A minibinder against an ArsR-family transcriptional regulator

The target was an ArsR-family transcriptional regulator from Pseudomonadota.

Target sequence: MPNADDPLSTIFAALADPTRRAILARLSESDAPVSELARPFDISAPAISRHLRVLADAGLIEREINARWRICHLRPGALRDAHGWLETYRQLWEGNLDRLVAFVEQTESETAVTHRKKGTKS

Starting binder sequence: MSEEEFYDLADYIARALAEDAAENGEDLSEEEYEDDAADVLAIYFPDDYKDDPELEEELLELILKKLKKS

All structures and binding outcomes below were predicted by computation, and none was measured.

1. The first design combined the binder mutations p.Glu26Trp and p.Lys50Tyr, both in loops. Glu26 had rested on target Arg50 and formed a salt bridge with target Arg53, while Lys50 had lain against target Trp69 and hydrogen-bonded through its backbone to target Arg68. The design scored far below the starting sequence. Trp26 lay against both Arg50 and Arg53, and Tyr50 stayed beside Arg68 and Trp69, but the salt bridge and hydrogen bond were gone. Ring contacts probably made a poor substitute for these polar links.

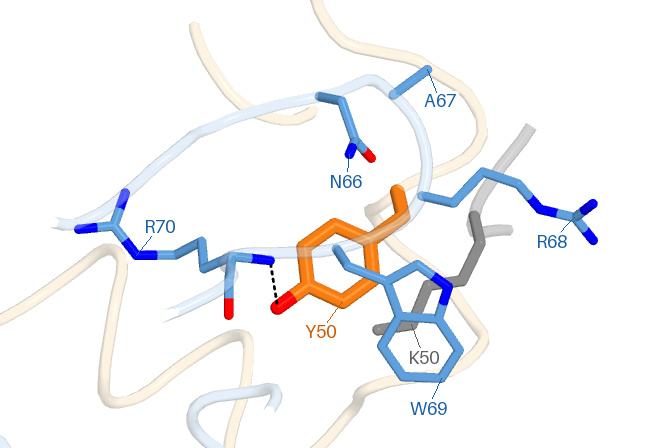
The p.Lys50Tyr site near target Arg68, Trp69 and Arg70, with the old binder overlaid on the new pose; the old side chain is gray, the new one orange and target residues blue. Each close-up shows one of several predicted models, with close polar atoms joined by dashes; the discussion ignores those that don't recur across predictions.

2. The mutations p.Ala16Val and p.Glu32Ala fell in helices 1 and 2. Ala16 had grazed target Pro46, and Glu32 had packed against target Arg53, close to the like charge of target Asp57. The calculation disfavored the pair. Val16 settled on Pro46, but binder Leu17 lost its contact there, and Ala32 hardly reached Arg53. The lost packing may have outweighed any relief from charge repulsion.

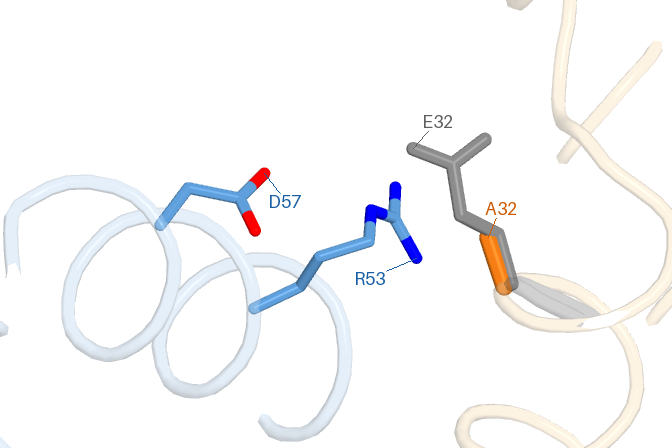
The p.Glu32Ala site with target Arg53 and Asp57.

3. Next came p.Ile43Arg in helix 2 and p.Glu56Phe in helix 3. Binder Ile43 had nestled among target Val34, Ala38, Ala45 and Ile48, and Glu56 had formed a salt bridge with target Arg68. The combination was predicted to impair binding severely. No reliable bound arrangement emerged. A long, charged arginine in a nonpolar patch was a plausible cause, though the loss of Glu56 could have contributed.

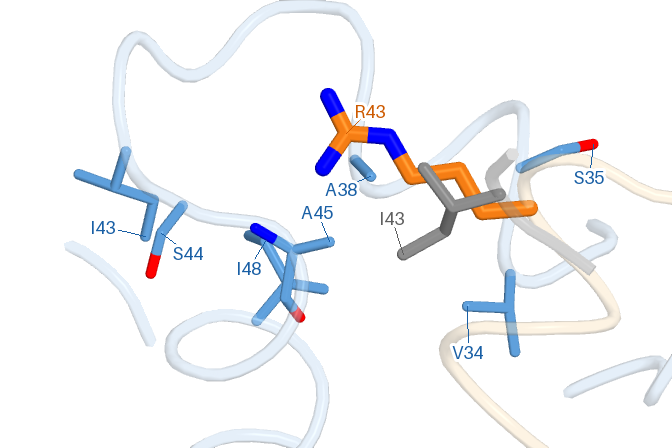
The p.Ile43Arg site with target Val34, Ala38, Ala45 and Ile48.

4. This design carried p.Asp8Gly in helix 1 and p.Asp51Val in the loop after helix 2. Asp8 had made no lasting contact with the target, and Asp51 had only brushed target Arg68. The calculation favored the design, and it became the parent sequence. Neither new residue touched the target consistently. Binder Asp47 gained contact with target Trp69, while binder Lys50 lost its hydrogen bond to Arg68 and binder Pro53 its packing there. The loop may have resettled, but the contacts did not explain the gain.

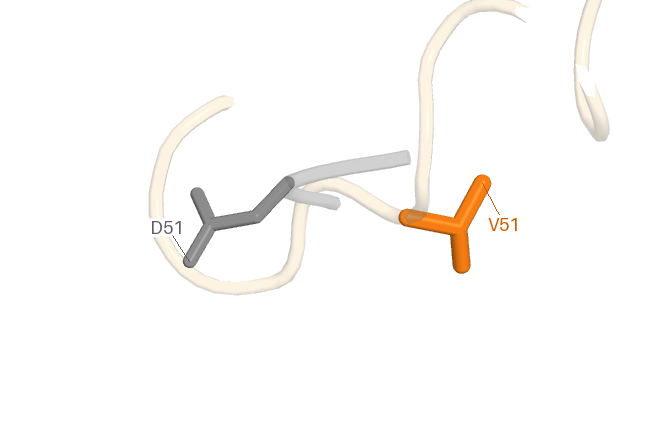
The p.Asp51Val site, with the old binder overlaid on the new pose and no target residue near enough to show.

5. Both p.Ala16Gln and p.Asn24Tyr lay in helix 1, where Ala16 had been at the edge of target Pro46 and Asn24 had leaned on target Arg50. The result scored below the parent sequence. Gln16 still only grazed Pro46, and Tyr24 kept the contact with Arg50. The larger side chains found no new partners, and the reason for the decline was unclear.

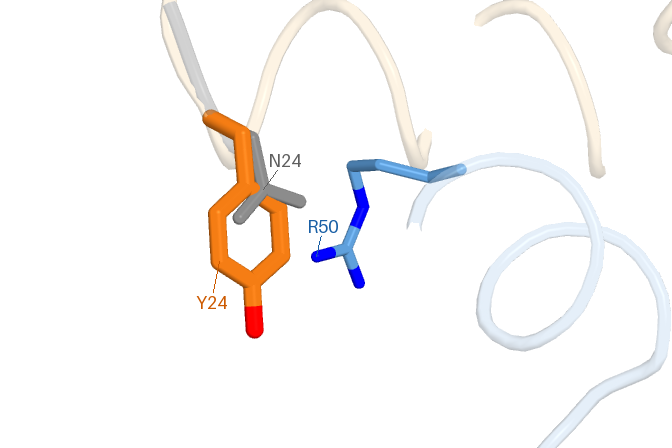
The p.Asn24Tyr site with target Arg50.

6. The mutation p.Asp20Tyr in helix 1 was paired with p.Ala38Met in helix 2. Asp20 had touched target Pro46 and formed a salt bridge with target Arg50, and binder Ala38 had sat against target Arg70. The pair was computed to be strongly unfavorable. Met38 remained on Arg70, and Tyr20 spread over target Pro46, Ala47 and Arg50. Binder Asn24 lost Arg50, binder Leu28 lost target Arg53, and binder Glu26 switched its salt bridge from Arg53 to Arg50. The bulky ring may have disturbed this whole stretch.

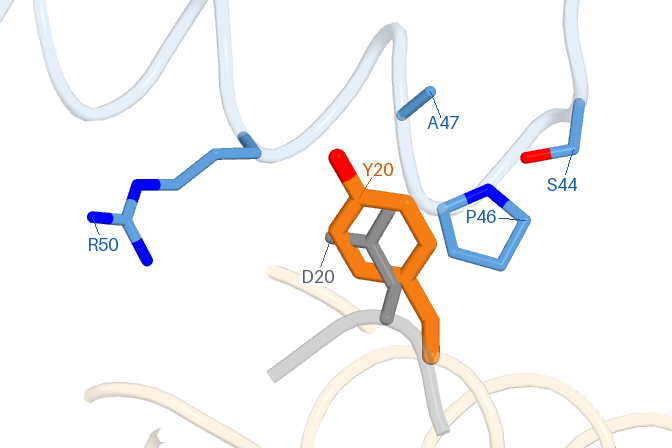
The p.Asp20Tyr site with target Pro46, Ala47 and Arg50.

7. Two neighbors in helix 2 changed through p.Asp39Leu and p.Val40Tyr. Asp39 had packed against target Val34 and Ser49, hydrogen-bonded to that serine, and formed salt bridges with target Arg63 and Arg70. Val40 had covered target Ala45 and Pro46. This design fell far below the parent sequence in the calculation, and its placement on the target was uncertain. Leucine could supply none of the aspartate's polar bonds, and tyrosine may have been too large for the valine's space.

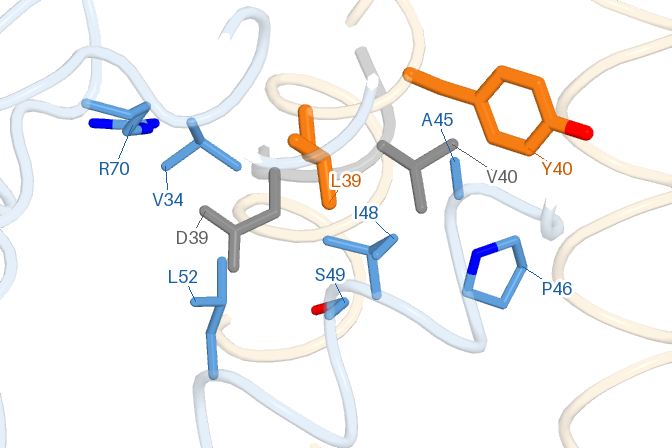
The p.Asp39Leu and p.Val40Tyr sites with target Val34, Ala45, Pro46, Ser49 and Arg70.

8. Here p.Ala16Glu accompanied p.Ile43Gln. Ala16 had scarcely met target Pro46, whereas binder Ile43 had occupied the patch formed by target Val34, Ala38, Ala45 and Ile48. A large loss of binding was predicted. Glu16 reached Pro46, and Gln43 kept all four neighbors while adding hydrogen bonds to target Ser49 and the Ala45 backbone. However, binder Asp36 and Asp39 lost their own hydrogen bonds to Ser49. The new bonds probably did not repay the cost of burying a polar amide among nonpolar groups.

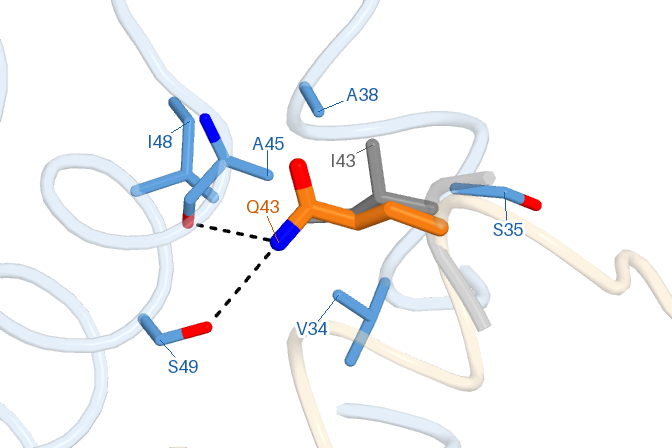
The p.Ile43Gln site with target Val34, Ala38, Ala45, Ile48 and Ser49.

9. The mutation p.Asp20Tyr returned, now with p.Asn24Ser. Both original residues had engaged target Arg50, Asp20 by a salt bridge and Asn24 by packing, and Asp20 had also touched target Pro46. The calculation strongly disfavored the design. Tyr20 again covered Pro46, Arg50 and target Ala47, while Ser24 made no stable contact. Binder Leu28 once more left target Arg53, suggesting the same disturbance as in design 6.

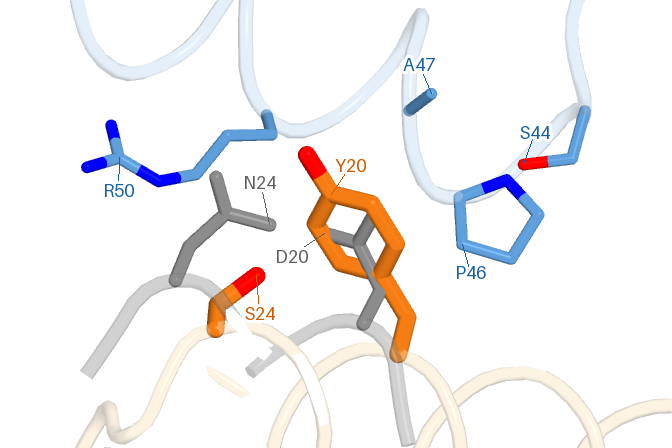
The p.Asp20Tyr and p.Asn24Ser sites with target Pro46, Ala47 and Arg50.

10. This design joined p.Asp20Ile to the loop mutation p.Pro46His. Asp20 had contacted target Pro46 and Arg50, and the binder's own Pro46 had skimmed target Ser35. It scored about level with the parent sequence, which was kept. Ile20 packed against target Pro46, Ala47 and Arg50, and His46 against target Trp69. Binder Glu26 picked up a salt bridge to Arg50, while binder Asp36 and Asp39 lost their hydrogen bonds to target Ser49. The Asp20 salt bridge thus seemed replaceable, although His46 may have offset a cost.

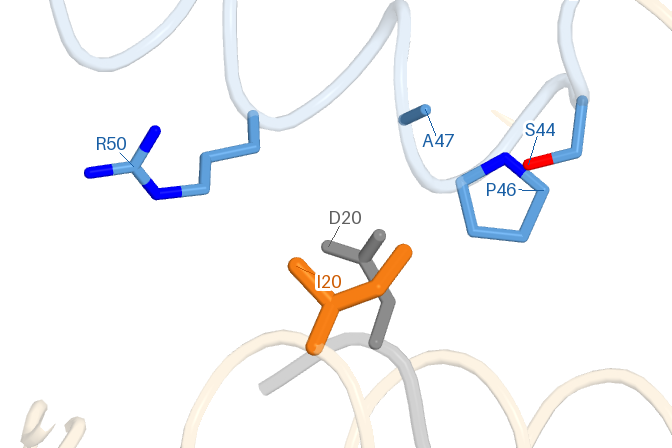
The p.Asp20Ile site with target Pro46, Ala47 and Arg50.

11. In this design p.Asp20Tyr was combined with p.Glu32Lys. Asp20 had paired with target Arg50 beside target Pro46, and Glu32 had lain on target Arg53. The outcome was computed to be highly unfavorable. Tyr20 hydrogen-bonded to Arg50 but left Pro46, and Lys32 placed a positive charge against Arg53. Binder Asn24 and Leu28 lost their arginine contacts. Since all three Tyr20 designs lost the Leu28 contact and the Ile20 design did not, ring bulk was a likelier common problem than the missing charge.

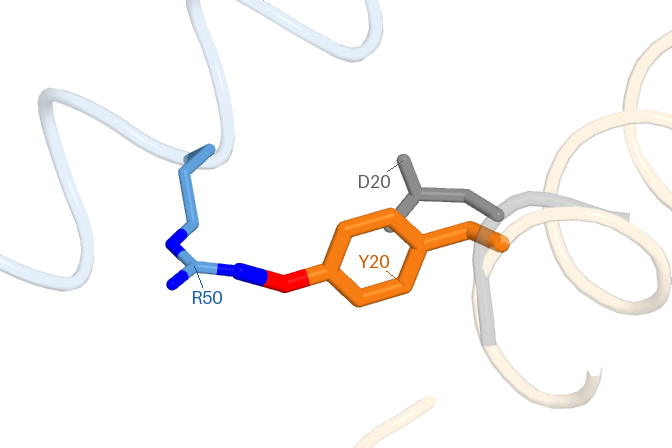
The p.Asp20Tyr site with target Arg50, with the old binder overlaid on the new pose.

12. The two loop positions of design 1 were changed by p.Glu26Lys and p.Lys50His. Glu26 had contacted target Arg50 and formed a salt bridge with target Arg53, while Lys50 by now only brushed target Arg68. The mutations were predicted to impair binding. Neither new side chain kept a regular contact, although the backbone of binder Val51 hydrogen-bonded to Arg68. As with tryptophan, removing the acid beside two arginines was the likely cost, and lysine may have added repulsion.

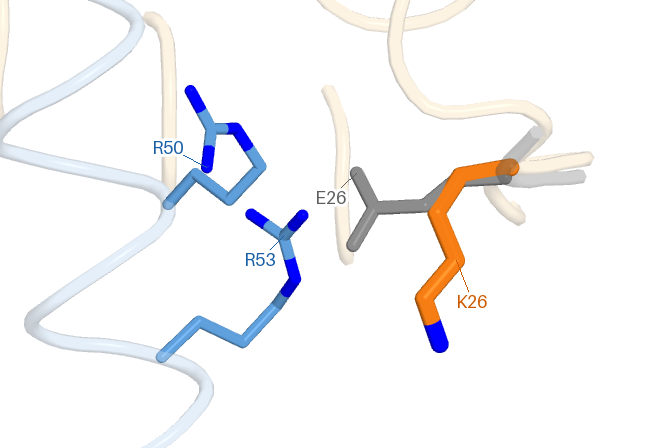
The p.Glu26Lys site with target Arg50 and Arg53.

13. The mutation p.Asp35Trp in helix 2 came with p.Lys50Tyr. In the parent sequence, Asp35 had lightly touched target Ser49, Arg63 and Arg70, and Lys50 had been marginal to target Arg68. The calculation found little difference, and neither mutation was retained. Trp35 packed against Arg63 and target Ile65, but binder Asp39 lost its salt bridge to Arg63, so the two effects may have canceled. Tyr50 made no persistent contact. Its apparent tolerance here pointed to Trp26 as the larger liability in design 1, though the parent sequence differed.

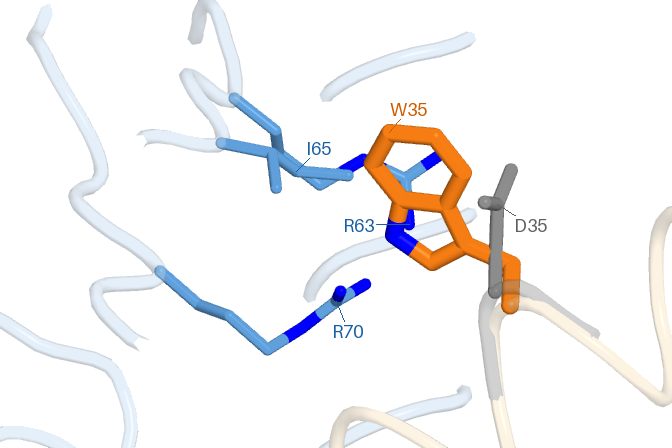
The p.Asp35Trp site with target Arg63, Ile65 and Arg70.

14. The next pair was p.Ile43Gly and the loop mutation p.Asp47Asn. Binder Ile43 had filled the nonpolar patch around target Val34 and Ile48, and Asp47 had rested on target Trp69. The design scored far below the parent sequence. Gly43 only grazed target Ser35, and Asn47 had faint contacts with Ser35 and target Arg39. Glycine left the patch empty and may have loosened the helix. Like arginine and glutamine, it probably failed to replace the isoleucine's hydrophobic packing.

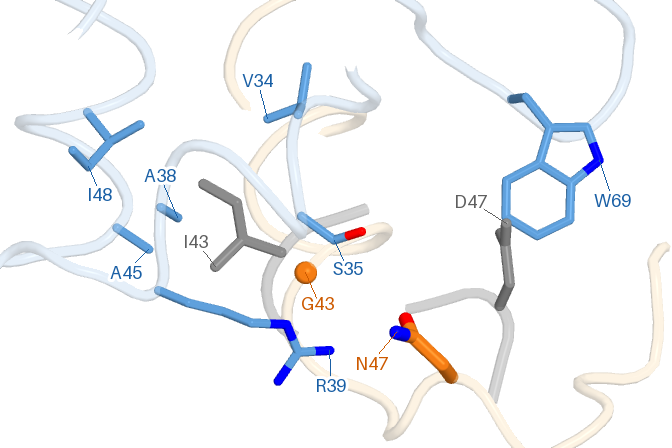
The p.Ile43Gly and p.Asp47Asn sites with target Val34, Ser35, Arg39, Ile48 and Trp69.

15. The mutations p.Asp36Ala and p.Glu56Met lay in helices 2 and 3. Asp36 had hydrogen-bonded to target Ser49 and formed a salt bridge with target Arg53, whereas Glu56 no longer had a stable partner on the target. The pair was computed to be favorable and was carried into the parent sequence. Ala36 only just reached Ser49 and Arg53, and Met56 had no sustained contact, so new contacts did not account for the gain. Alanine suits a helix better than aspartate and costs less to remove from water, but its effect was not separated from that of Met56.

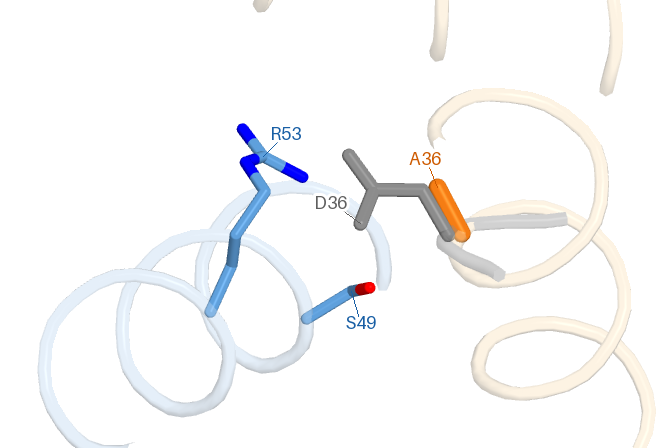
The p.Asp36Ala site with target Ser49 and Arg53.

16. This design carried p.Leu17Asn in helix 1 and p.Pro53Ser in helix 3. Leu17 had packed against target Pro46, and in the updated parent sequence Pro53 had again lain on target Arg68. The calculation disfavored the change. Asn17 still met Pro46, but Ser53 lost Arg68. A polar amide was probably a poorer partner than leucine for the proline ring, and the lost Arg68 contact may also have mattered.

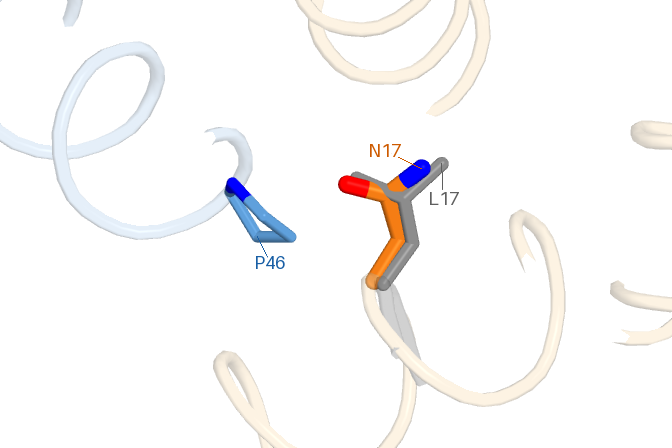
The p.Leu17Asn site with target Pro46.

17. The mutations p.Tyr12Met in helix 1 and p.Lys65Val in helix 3 replaced residues with no consistent target contact. Predicted binding was essentially unchanged, and the parent sequence stayed. Both new residues also remained clear of the interface, which probably explained the indifference.

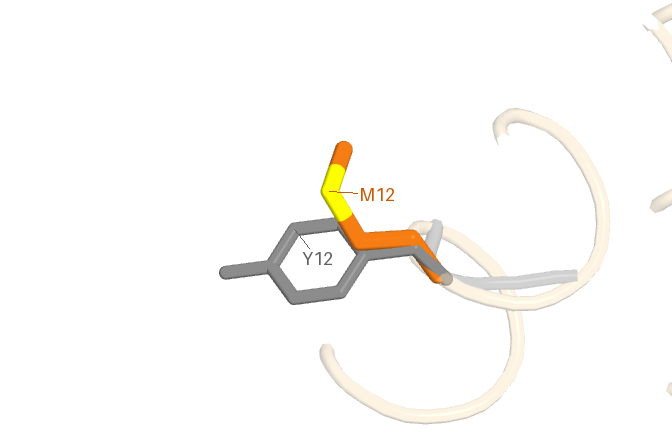
The p.Tyr12Met site, with no target residue near enough to show.

The best design overall was design 15, carrying p.Asp8Gly, p.Asp36Ala, p.Asp51Val and p.Glu56Met. It scored above the starting sequence and had a confidently predicted interface.

Final binder sequence: MSEEEFYGLADYIARALAEDAAENGEDLSEEEYEDAAADVLAIYFPDDYKVDPELMEELLELILKKLKKS

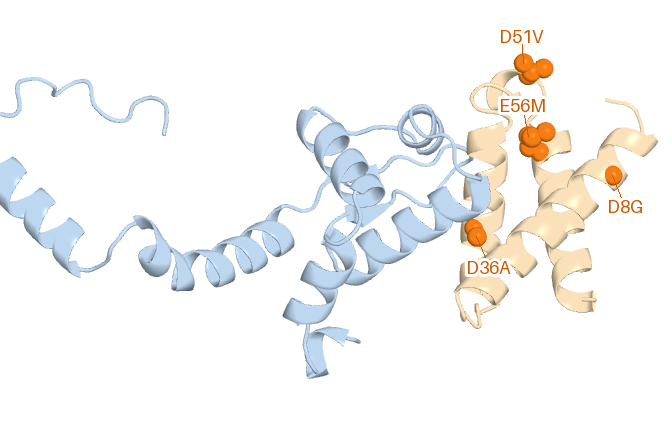
The final complex, with the target in pale blue, the binder in pale orange and side chains that differ from the start as orange spheres.

The predictions favored a hydrophobic center on the binder: Ile43 against target Val34, Ala38, Ala45 and Ile48, with Val40 and Leu17 on target Pro46. Around it they favored acids facing the target's arginines, chiefly binder Asp39 at Arg63 and Arg70, where it also bonded to target Ser49, and binder Glu26 at Arg53. Binder Asn24, Leu28 and Glu32 added packing against target Arg50 and Arg53, and binder Tyr49 and Pro53 covered the target loop around Arg68. Binder position 20 accepted aspartate or, alongside His46, isoleucine.

The calculation disfavored designs with arginine, glutamine or glycine at binder position 43, tyrosine at 20, lysine or tryptophan at 26, alanine or lysine at 32, or leucine at 39 together with tyrosine at 40. Enlarging Ala16 brought no predicted benefit. Not every acid was needed, since both favored designs removed two, including the salt-bridging Asp36. Because every mutation came in a pair, these preferences remained inferences, best supported where a pattern recurred with different partners.